Researcher: Let's start with F59, a phenylalanine exposed on a loop of the target. What surrounds it, and what sits on it?

Modeller: The target is a PIN domain-containing protein from Actinomycetota. Its F59 lies in the loop G58 to D60, between a stretch holding Y54, E55, V56 and L57 and a helix bearing E62, H63, D66, V67 and Q70. A second patch, from A18 to I33, includes Y19, G20 and L21. The binder is a nanobody whose F33, in CDR1, packs on F59. Both the complexes and the binding outcomes here are computed from models; none is a measurement.

Researcher: These are the sequences, each numbered sequentially from its first residue.

Target: MKPARRRVVLDTNVYISAYGLGGKPAALMRAAILSEYTLITSPAILTEVADKLYEVLGFDDEHVRDVIRQIARVAEVVRPTDRVHILADDADNRVLECAVAGEADLIVSGDKHLLDLGAYESVRVARVAELLGEMRL

Starting nanobody, the first parent: QVQLQESGGGLVQPGGSLRLSCAASGDISSFYFLGWYRQSPGKQRELVATISRRGRRYHVYSVKGRFTISRENAKNAWYLQMNSLKPEDTGVYYCHAWLGISSTSWGQGTQVTVSS

In silico complex, binder last:
């Protein structure tokens, strides 16, 4: 019996940690490339990732473009039509609406506000290490 | 795998200067970014400065104008010139090299202490 692949949305800061520090966030990105889970994202999340790669990590425009192209090639890109307004941080709301529109099983984040929410509709919030452990990675 | 070793840390008075060096065991010319991070007691490791393959330098706001990152590809090394040091700059400084999502390296760290 073949297990269903998890459908996962990553919070922007998980991407930034993966590309800036490596470690477990980088392992999670490698797992997406290897199709160990289905990565879900949206134009809003990709825009925020691009901005932070440039502003926070100092990537130049060419490098930012290459990273975003890689993510978009691997991920299923969804375009939410319903806005979510349940958190004070609009970036977190963009993650929630992406997860709903993409029928995600979970959101992976280290953000306190998302983790404290715990779940939204049928979408669970988890830490990077938790997902890696579930995939035995 | 490229091994990285920091040097140049130490104890210095406020207003003083230090120059950190990172020596790599192999060719660094293809790395997308080379960087310096620091970790102060009780805090998470934070970015200080990066220099891209094309030489674009980036410094976080708290050190801009006081610190300067540079690189010497021919020597497989990069540097952090730290001027006008403040007690808040105290911490362990790590050099970092990034080639791709699967190919990053960290040094072991060098202690910088700014104290009167």
């Amino acid at each position: 019996m073949k297990p269903a692949r998890r459908r996962v949305v990553l919070d922007t800061n998980v991407y930034i940690s993966a590309y800036g520090l490596g470690g477990k966030p980088a392992a999670l990105m490698r797992a997406a490339i290897l199709s160990e889970y289905t990565l879900i994202t949206s134009p809003a999340i990709l825009t925020e990732v691009a901005d932070k790669l440039y502003e926070v990590l100092g990537f130049d425009d060419e490098h930012v473009r290459d990273v975003i192209r890689q993510i978009a090639r691997v991920a299923e890109v969804v375009r939410p039509t319903d806005r979510v307004h349940i958190l004070a941080d609009d970036a977190d709301n963009r993650v929630l609406e992406c997860a709903v529109a993409g029928e995600a099983d979970l959101i992976v984040s280290g953000d306190k506000h998302l983790l404290d929410l715990g779940a939204y509709e049928s979408v669970r919030v988890a830490r990077v290490a938790e997902l890696l452990g579930e995939m035995r990675l | 795998q490229v091994q990285l070793q920091e040097s140049g840390g130490g104890l210095v008075q406020p207003g003083g200067s230090l120059r950190l060096s990172c020596a790599a065991s192999g060719d660094i010319s293809s790395f997308y970014f080379l960087g310096w991070y620091r970790q102060s007691p009780g805090k998470q490791r934070e970015l200080v400065a990066t220099i891209s393959r094309r030489g674009r330098r980036y410094h976080v706001y708290s050190v801009k104008g006081r610190f300067t990152i540079s690189r010497e590809n021919a020597k497989n090394a990069w540097y952090l010139q730290m001027n006008s040091l403040k007690p808040e700059d105290t911490g362990v400084y790590y050099c970092h090299a990034w080639l791709g999502i699967s190919s990053t390296s960290w040094g072991q760290g060098t202690q910088v202490t700014v104290s009167s």

Researcher: W98 in CDR3 packs on target Y19, and its side chain hydrogen-bonds to the Y19 backbone. Is the W98R mutant predicted to strengthen or weaken binding to the target?

Modeller: Neither; predicted binding stays about the same, so the parent is kept. R98 retains both contacts with Y19. Arginine is long and polar, so it can plausibly stand in for tryptophan here.

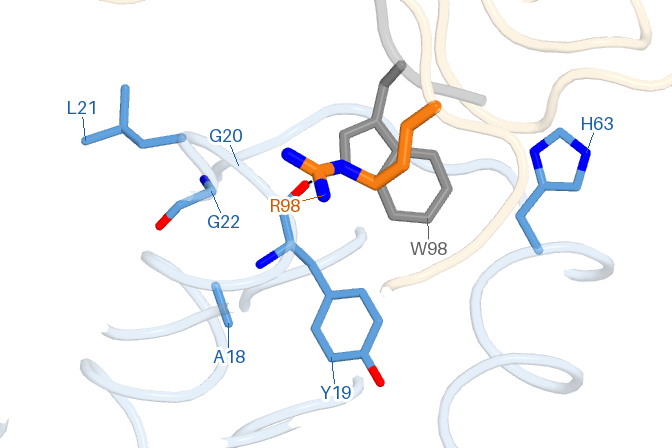
W98R on the nanobody beside target Y19 and G20, with the old side chain gray, the new one orange and the target's residues blue. In every panel, a dashed line is a polar contact in that particular model; a bond that most other predictions lack is treated as absent in the text.

Researcher: The next mutant combines Y32R, T50N and S102G. Y32 in CDR1 packs on target H63, T50 in CDR2 hydrogen-bonds to the L57 backbone, and S102 in CDR3 only grazes R30. Do these substitutions tend to improve or spoil binding?

Modeller: They tend to spoil it, by prediction, and the parent stays. The model gives no reliable placement for the new residues, so their contacts can't be read. One possible factor is R32, which puts a positive charge near H63 in place of an aromatic ring, but the three effects can't be separated.

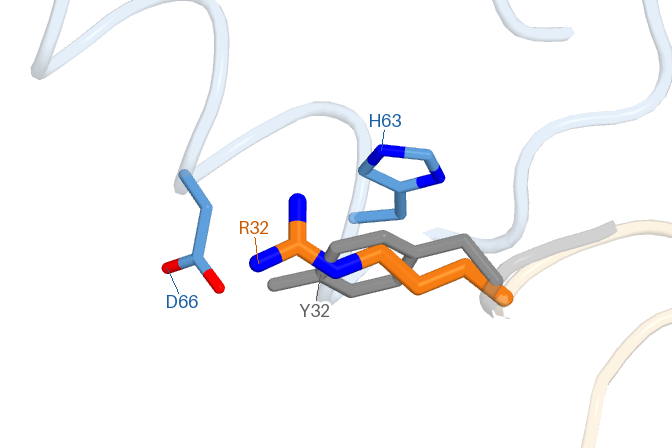
Y32R laid onto the earlier design's pose, near target H63 and D66.

Researcher: Now F33I, T50M and I101E together. F33 packs on F59, and T50 bonds to the L57 backbone. I101, in CDR3, packs on A18, Y19, A26 and M29, while its own backbone hydrogen-bonds to R30. Characterise the binding outcome.

Modeller: Severely impaired binding, as predicted; the parent is unchanged. Again the new side chains have no dependable position. I101E probably hurts, since it puts a charge where a greasy side chain was packed, though the mutant doesn't isolate it.

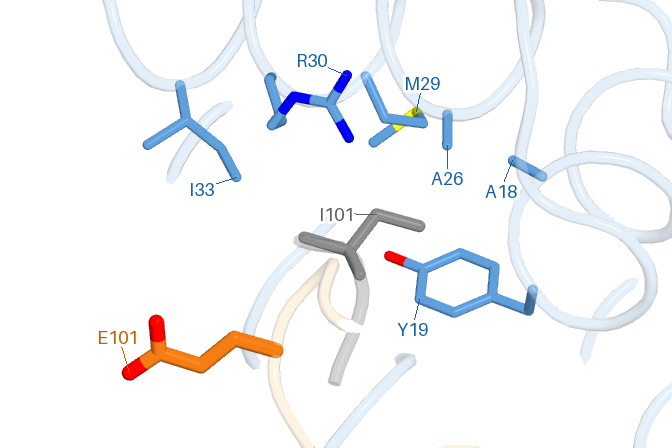
I101E laid onto the earlier design's pose, among target Y19, A26, M29 and R30.

Researcher: Next, Y32H, R54E and Y58L. Y32 packs on H63, and R54 in CDR2 forms a salt bridge with target E62. Y58, also in CDR2, packs on E55, V56 and G58 and hydrogen-bonds to the E55 backbone. Does this mutant gain or lose affinity for the target?

Modeller: It is predicted to lose affinity, and the parent carries on. The model doesn't settle the replaced residues. R54E would set one negative charge against another at E62, and leucine can't make Y58's side-chain hydrogen bond; either could contribute.

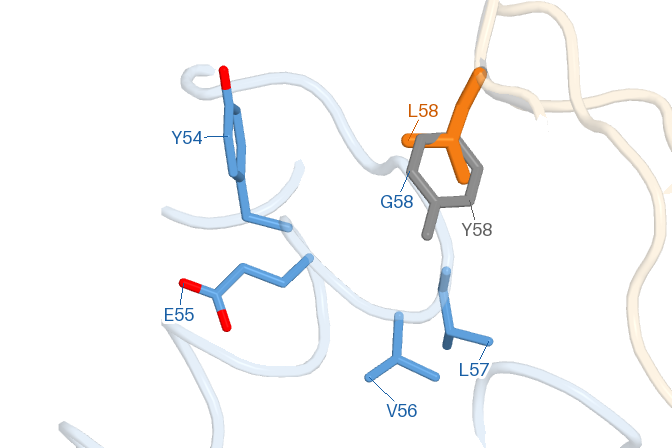
Y58L laid onto the earlier design's pose, beside target E55, V56 and G58.

Researcher: Quick sanity check on T50M, Y58H and W98F together: gain, loss or wash? The old residues bond to the backbones of L57, E55 and Y19 respectively, and Y58 and W98 also pack on the target.

Modeller: Loss, and a large one by prediction. The parent stays. The new contacts are unresolved, but methionine and phenylalanine can't form the side-chain hydrogen bonds that T50 and W98 made. How much each substitution costs remains unknown.

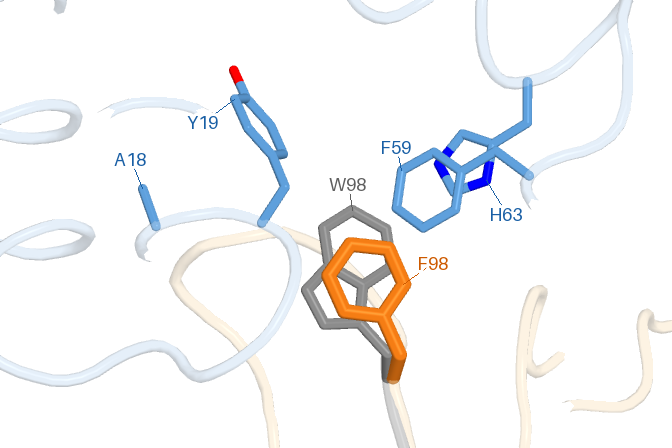
W98F laid onto the earlier design's pose, near target Y19, F59 and H63.

Researcher: Back to F33 alone, which packs on F59. Any predicted binding benefit from F33V?

Modeller: Yes, a large predicted benefit, and F33V becomes the new parent. V33 still packs on F59. Nearby, W98 now reaches F59 too, and R54 packs on D60 and hydrogen-bonds to it through its own backbone. Some contacts go, including Y58's bond to the E55 backbone. Perhaps the smaller side chain lets the neighbouring loops settle closer.

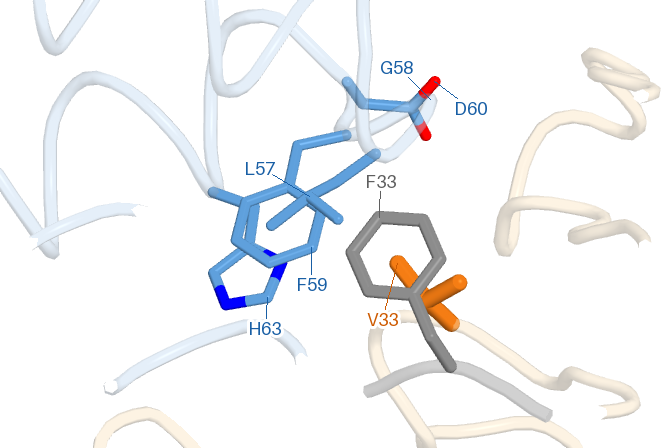
F33V beside target F59, with D60 and H63 nearby.

Researcher: In that parent, S52 in CDR2 hydrogen-bonds to target D60. Is S52I predicted to strengthen or weaken binding?

Modeller: To weaken it, by a wide margin, so the F33V parent stays. I52 has no trustworthy placement. Isoleucine's side chain can't hydrogen-bond, so D60 probably loses a polar partner, and this time no other substitution shares the blame.

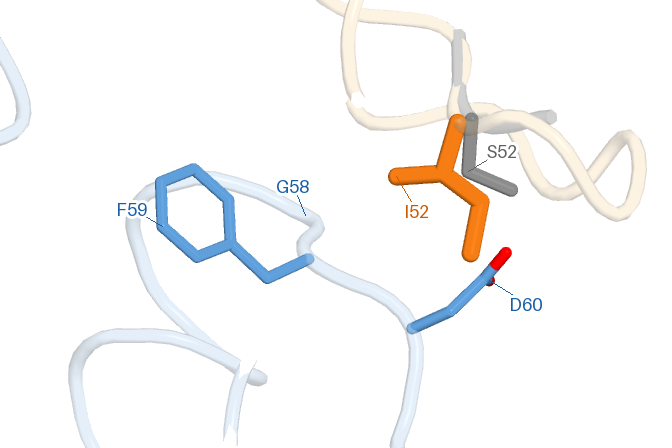
S52I laid onto the earlier design's pose, near target D60.

Researcher: S102 in CDR3 barely meets target Q70. Does S102L tend to improve or spoil binding?

Modeller: It seems to do neither in the predictions, and the parent is retained. L102 does pack on Y19 and M29, and I101 gains packing on Y19, while Y37 gives up its packing on G20. The added greasy contact may simply be offset elsewhere.

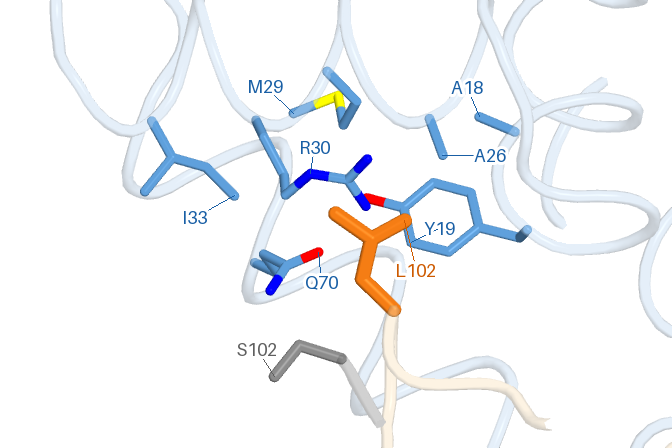
S102L beside target Y19, M29 and Q70.

Researcher: Let's revisit W98R, now in the F33V parent, where W98 packs on Y19, F59 and H63 and bonds to the Y19 backbone. Characterise the binding outcome.

Modeller: Improved binding, as predicted, so the parent now carries F33V and W98R. R98 keeps the Y19 bond and its packing on Y19 and F59, but not on H63, which R53 now covers. R56 adds a hydrogen bond to the F59 backbone, and L47 loses its packing on L57. The contacts don't clearly explain why this substitution was neutral beside F33 and helps beside V33; the surroundings evidently matter.

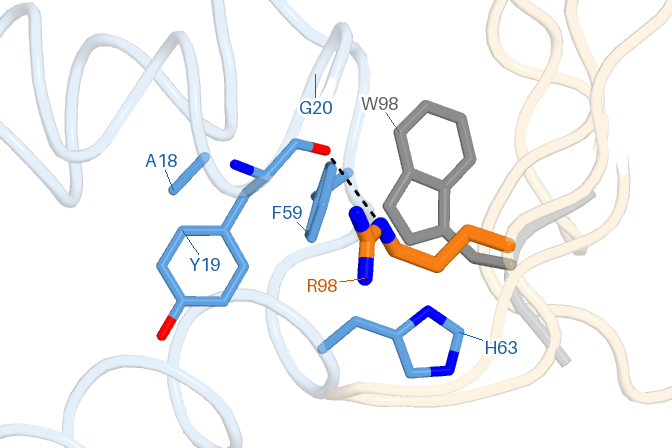
W98R in the F33V parent, beside target Y19, F59 and H63.

Researcher: The next mutant has L34M, S102L and T104E. L34 in CDR1 and T104 in CDR3 have no steady target contact, and S102 only brushes Q70. Does it gain or lose affinity?

Modeller: It is predicted to gain affinity, and all three substitutions join the parent. L102 packs on Y19 and M29, E104 lightly touches G20 to G23, and M34 still makes no steady contact. R98 adds a hydrogen bond to the G20 backbone but no longer packs on F59. L102's greasy packing is a plausible contributor, but the trio's gain can't be divided here.

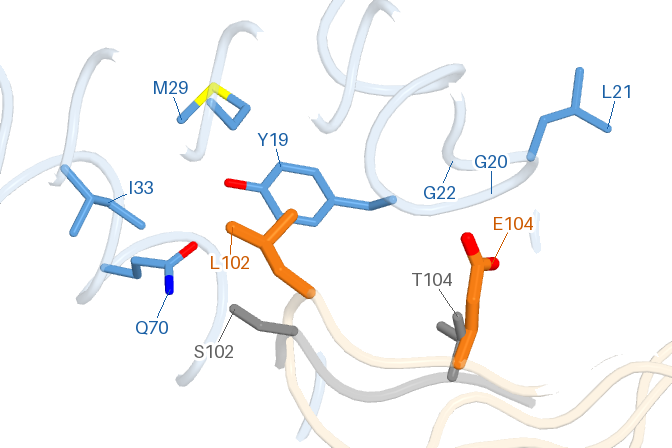
S102L and T104E near target Y19, G20, L21 and M29.

Researcher: R56 in CDR2 hydrogen-bonds to the backbones of Y54, G58 and F59 and packs on Y54. Quick check on R56I: gain, loss or wash?

Modeller: Loss, a large one by prediction, and the parent holds. I56 merely skims D60. Y58 recovers its bond to the E55 backbone and packs on L57, yet that doesn't compensate. Isoleucine can't replace the arginine side chain's hydrogen bonds, which is the likely reason.

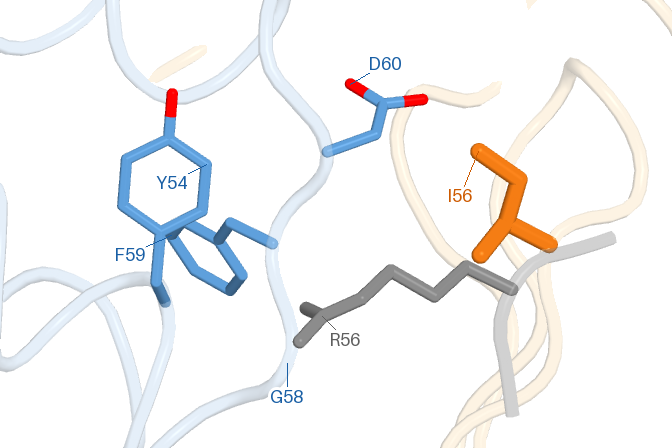
R56I beside target Y54, G58, F59 and D60.

Researcher: Now Y32D, R54I and L102N. In this parent Y32 packs on H63 and D66 and hydrogen-bonds to D66. R54 packs on D60 and E62 and has its salt bridge with E62. L102 packs on Y19 and M29. Any predicted binding benefit?

Modeller: None. It's a serious predicted liability, and the parent stands. The substituted residues can't be placed reliably. D32 would bring a negative charge towards D66, I54 can't pair with E62, and N102 is less greasy than leucine. Any of these may matter, but none is isolated.

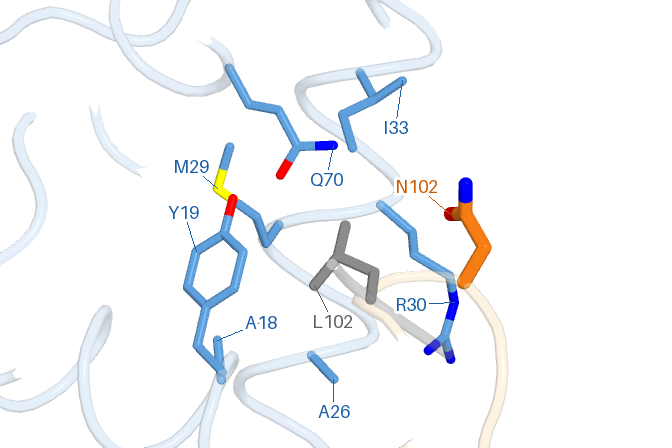
L102N laid onto the earlier design's pose, near target Y19, M29 and Q70.

Researcher: And Y32F, R54W and R56T? The same Y32 and R54 contacts are at stake, plus R56's bonds to the Y54, G58 and F59 backbones. Is binding predicted to strengthen or weaken?

Modeller: To weaken greatly, so the parent is kept. No new contacts can be trusted. Two positive charges go, one of them E62's partner, and F32 lacks the hydroxyl needed to hydrogen-bond to D66. The shares of the loss stay unknown.

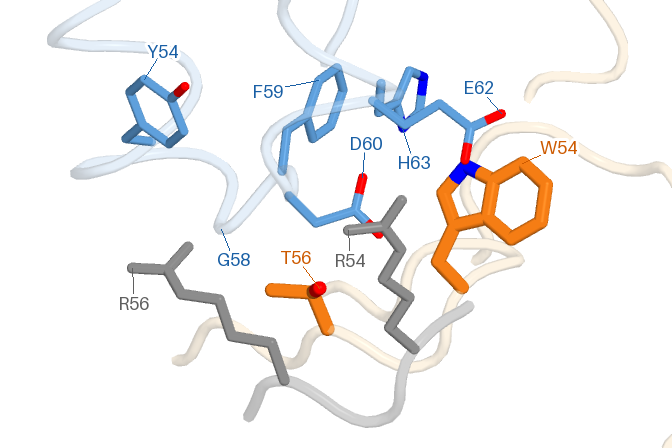
R54W and R56T laid onto the earlier design's pose, near target Y54, G58, F59 and E62.

Researcher: L102S returns that one position to serine, giving up leucine's packing on Y19 and M29. Does it tend to improve or spoil binding?

Modeller: It tends to spoil it, and the predicted drop is large; L102 stays in the parent. S102 only grazes I33 and Q70. R98 also loses its bond to the G20 backbone, and R45 its packing on L21. Serine is probably too small and polar to fill leucine's place. So in this parent L102 matters by itself, although S102L was neutral in an earlier one.

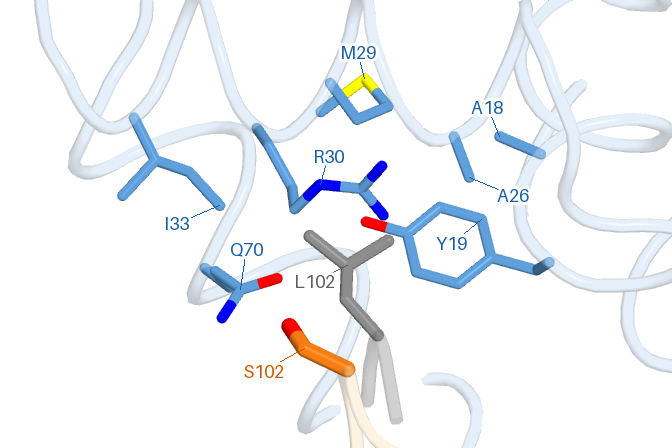
L102S beside target Y19, M29, I33 and Q70.

Researcher: I101 now packs on Y19, D66, V67 and Q70. Characterise the binding outcome of I101S.

Modeller: Impaired binding, by prediction, and the parent remains. S101 packs on Y19 and gains a hydrogen bond to Q70, but its packing on D66 and V67 is gone. The new polar contact probably doesn't repay the lost greasy surface.

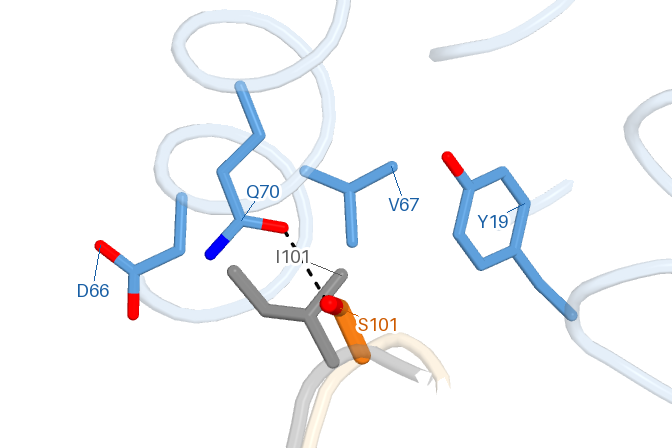
I101S beside target Y19, D66, V67 and Q70.

Researcher: Which design stands as the overall best?

Modeller: The parent with F33V, L34M, W98R, S102L and T104E, predicted to bind far better than the starting nanobody.

Final nanobody: QVQLQESGGGLVQPGGSLRLSCAASGDISSFYVMGWYRQSPGKQRELVATISRRGRRYHVYSVKGRFTISRENAKNAWYLQMNSLKPEDTGVYYCHARLGILSESWGQGTQVTVSS

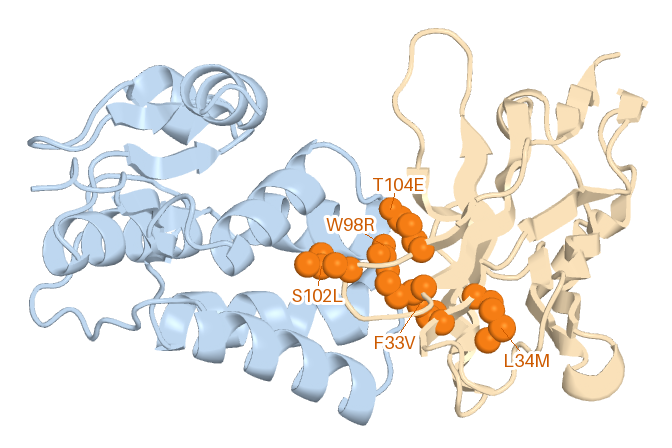
The whole final complex, with the target pale blue, the nanobody pale orange and the side chains that differ from the start shown as orange spheres.

Researcher: What, then, does this target want from a binder?

Modeller: Around the F59 loop, the predictions favour a small greasy residue at 33, a hydrogen-bonding serine at 52 facing D60, and arginine at 56 for the Y54, G58 and F59 backbones. Isoleucine at 52 or 56 is best avoided. Against Y19 and its neighbours, they favour greasy side chains at 101 and 102, with serine a poor choice at either in the final design. Arginine at 98 suits the Y19 and G20 backbones, though its benefit depends on the parent.

The rest is less certain, because those substitutions were only modelled in groups. Tyrosine at 32 for H63 and D66, threonine at 50 for the L57 backbone, arginine at 54 for E62 and tyrosine at 58 for V56 and G58 all look worth keeping: every mutant that changed them is predicted to bind worse, but none shows what each is worth alone. Nor is it known what L34M and T104E add separately.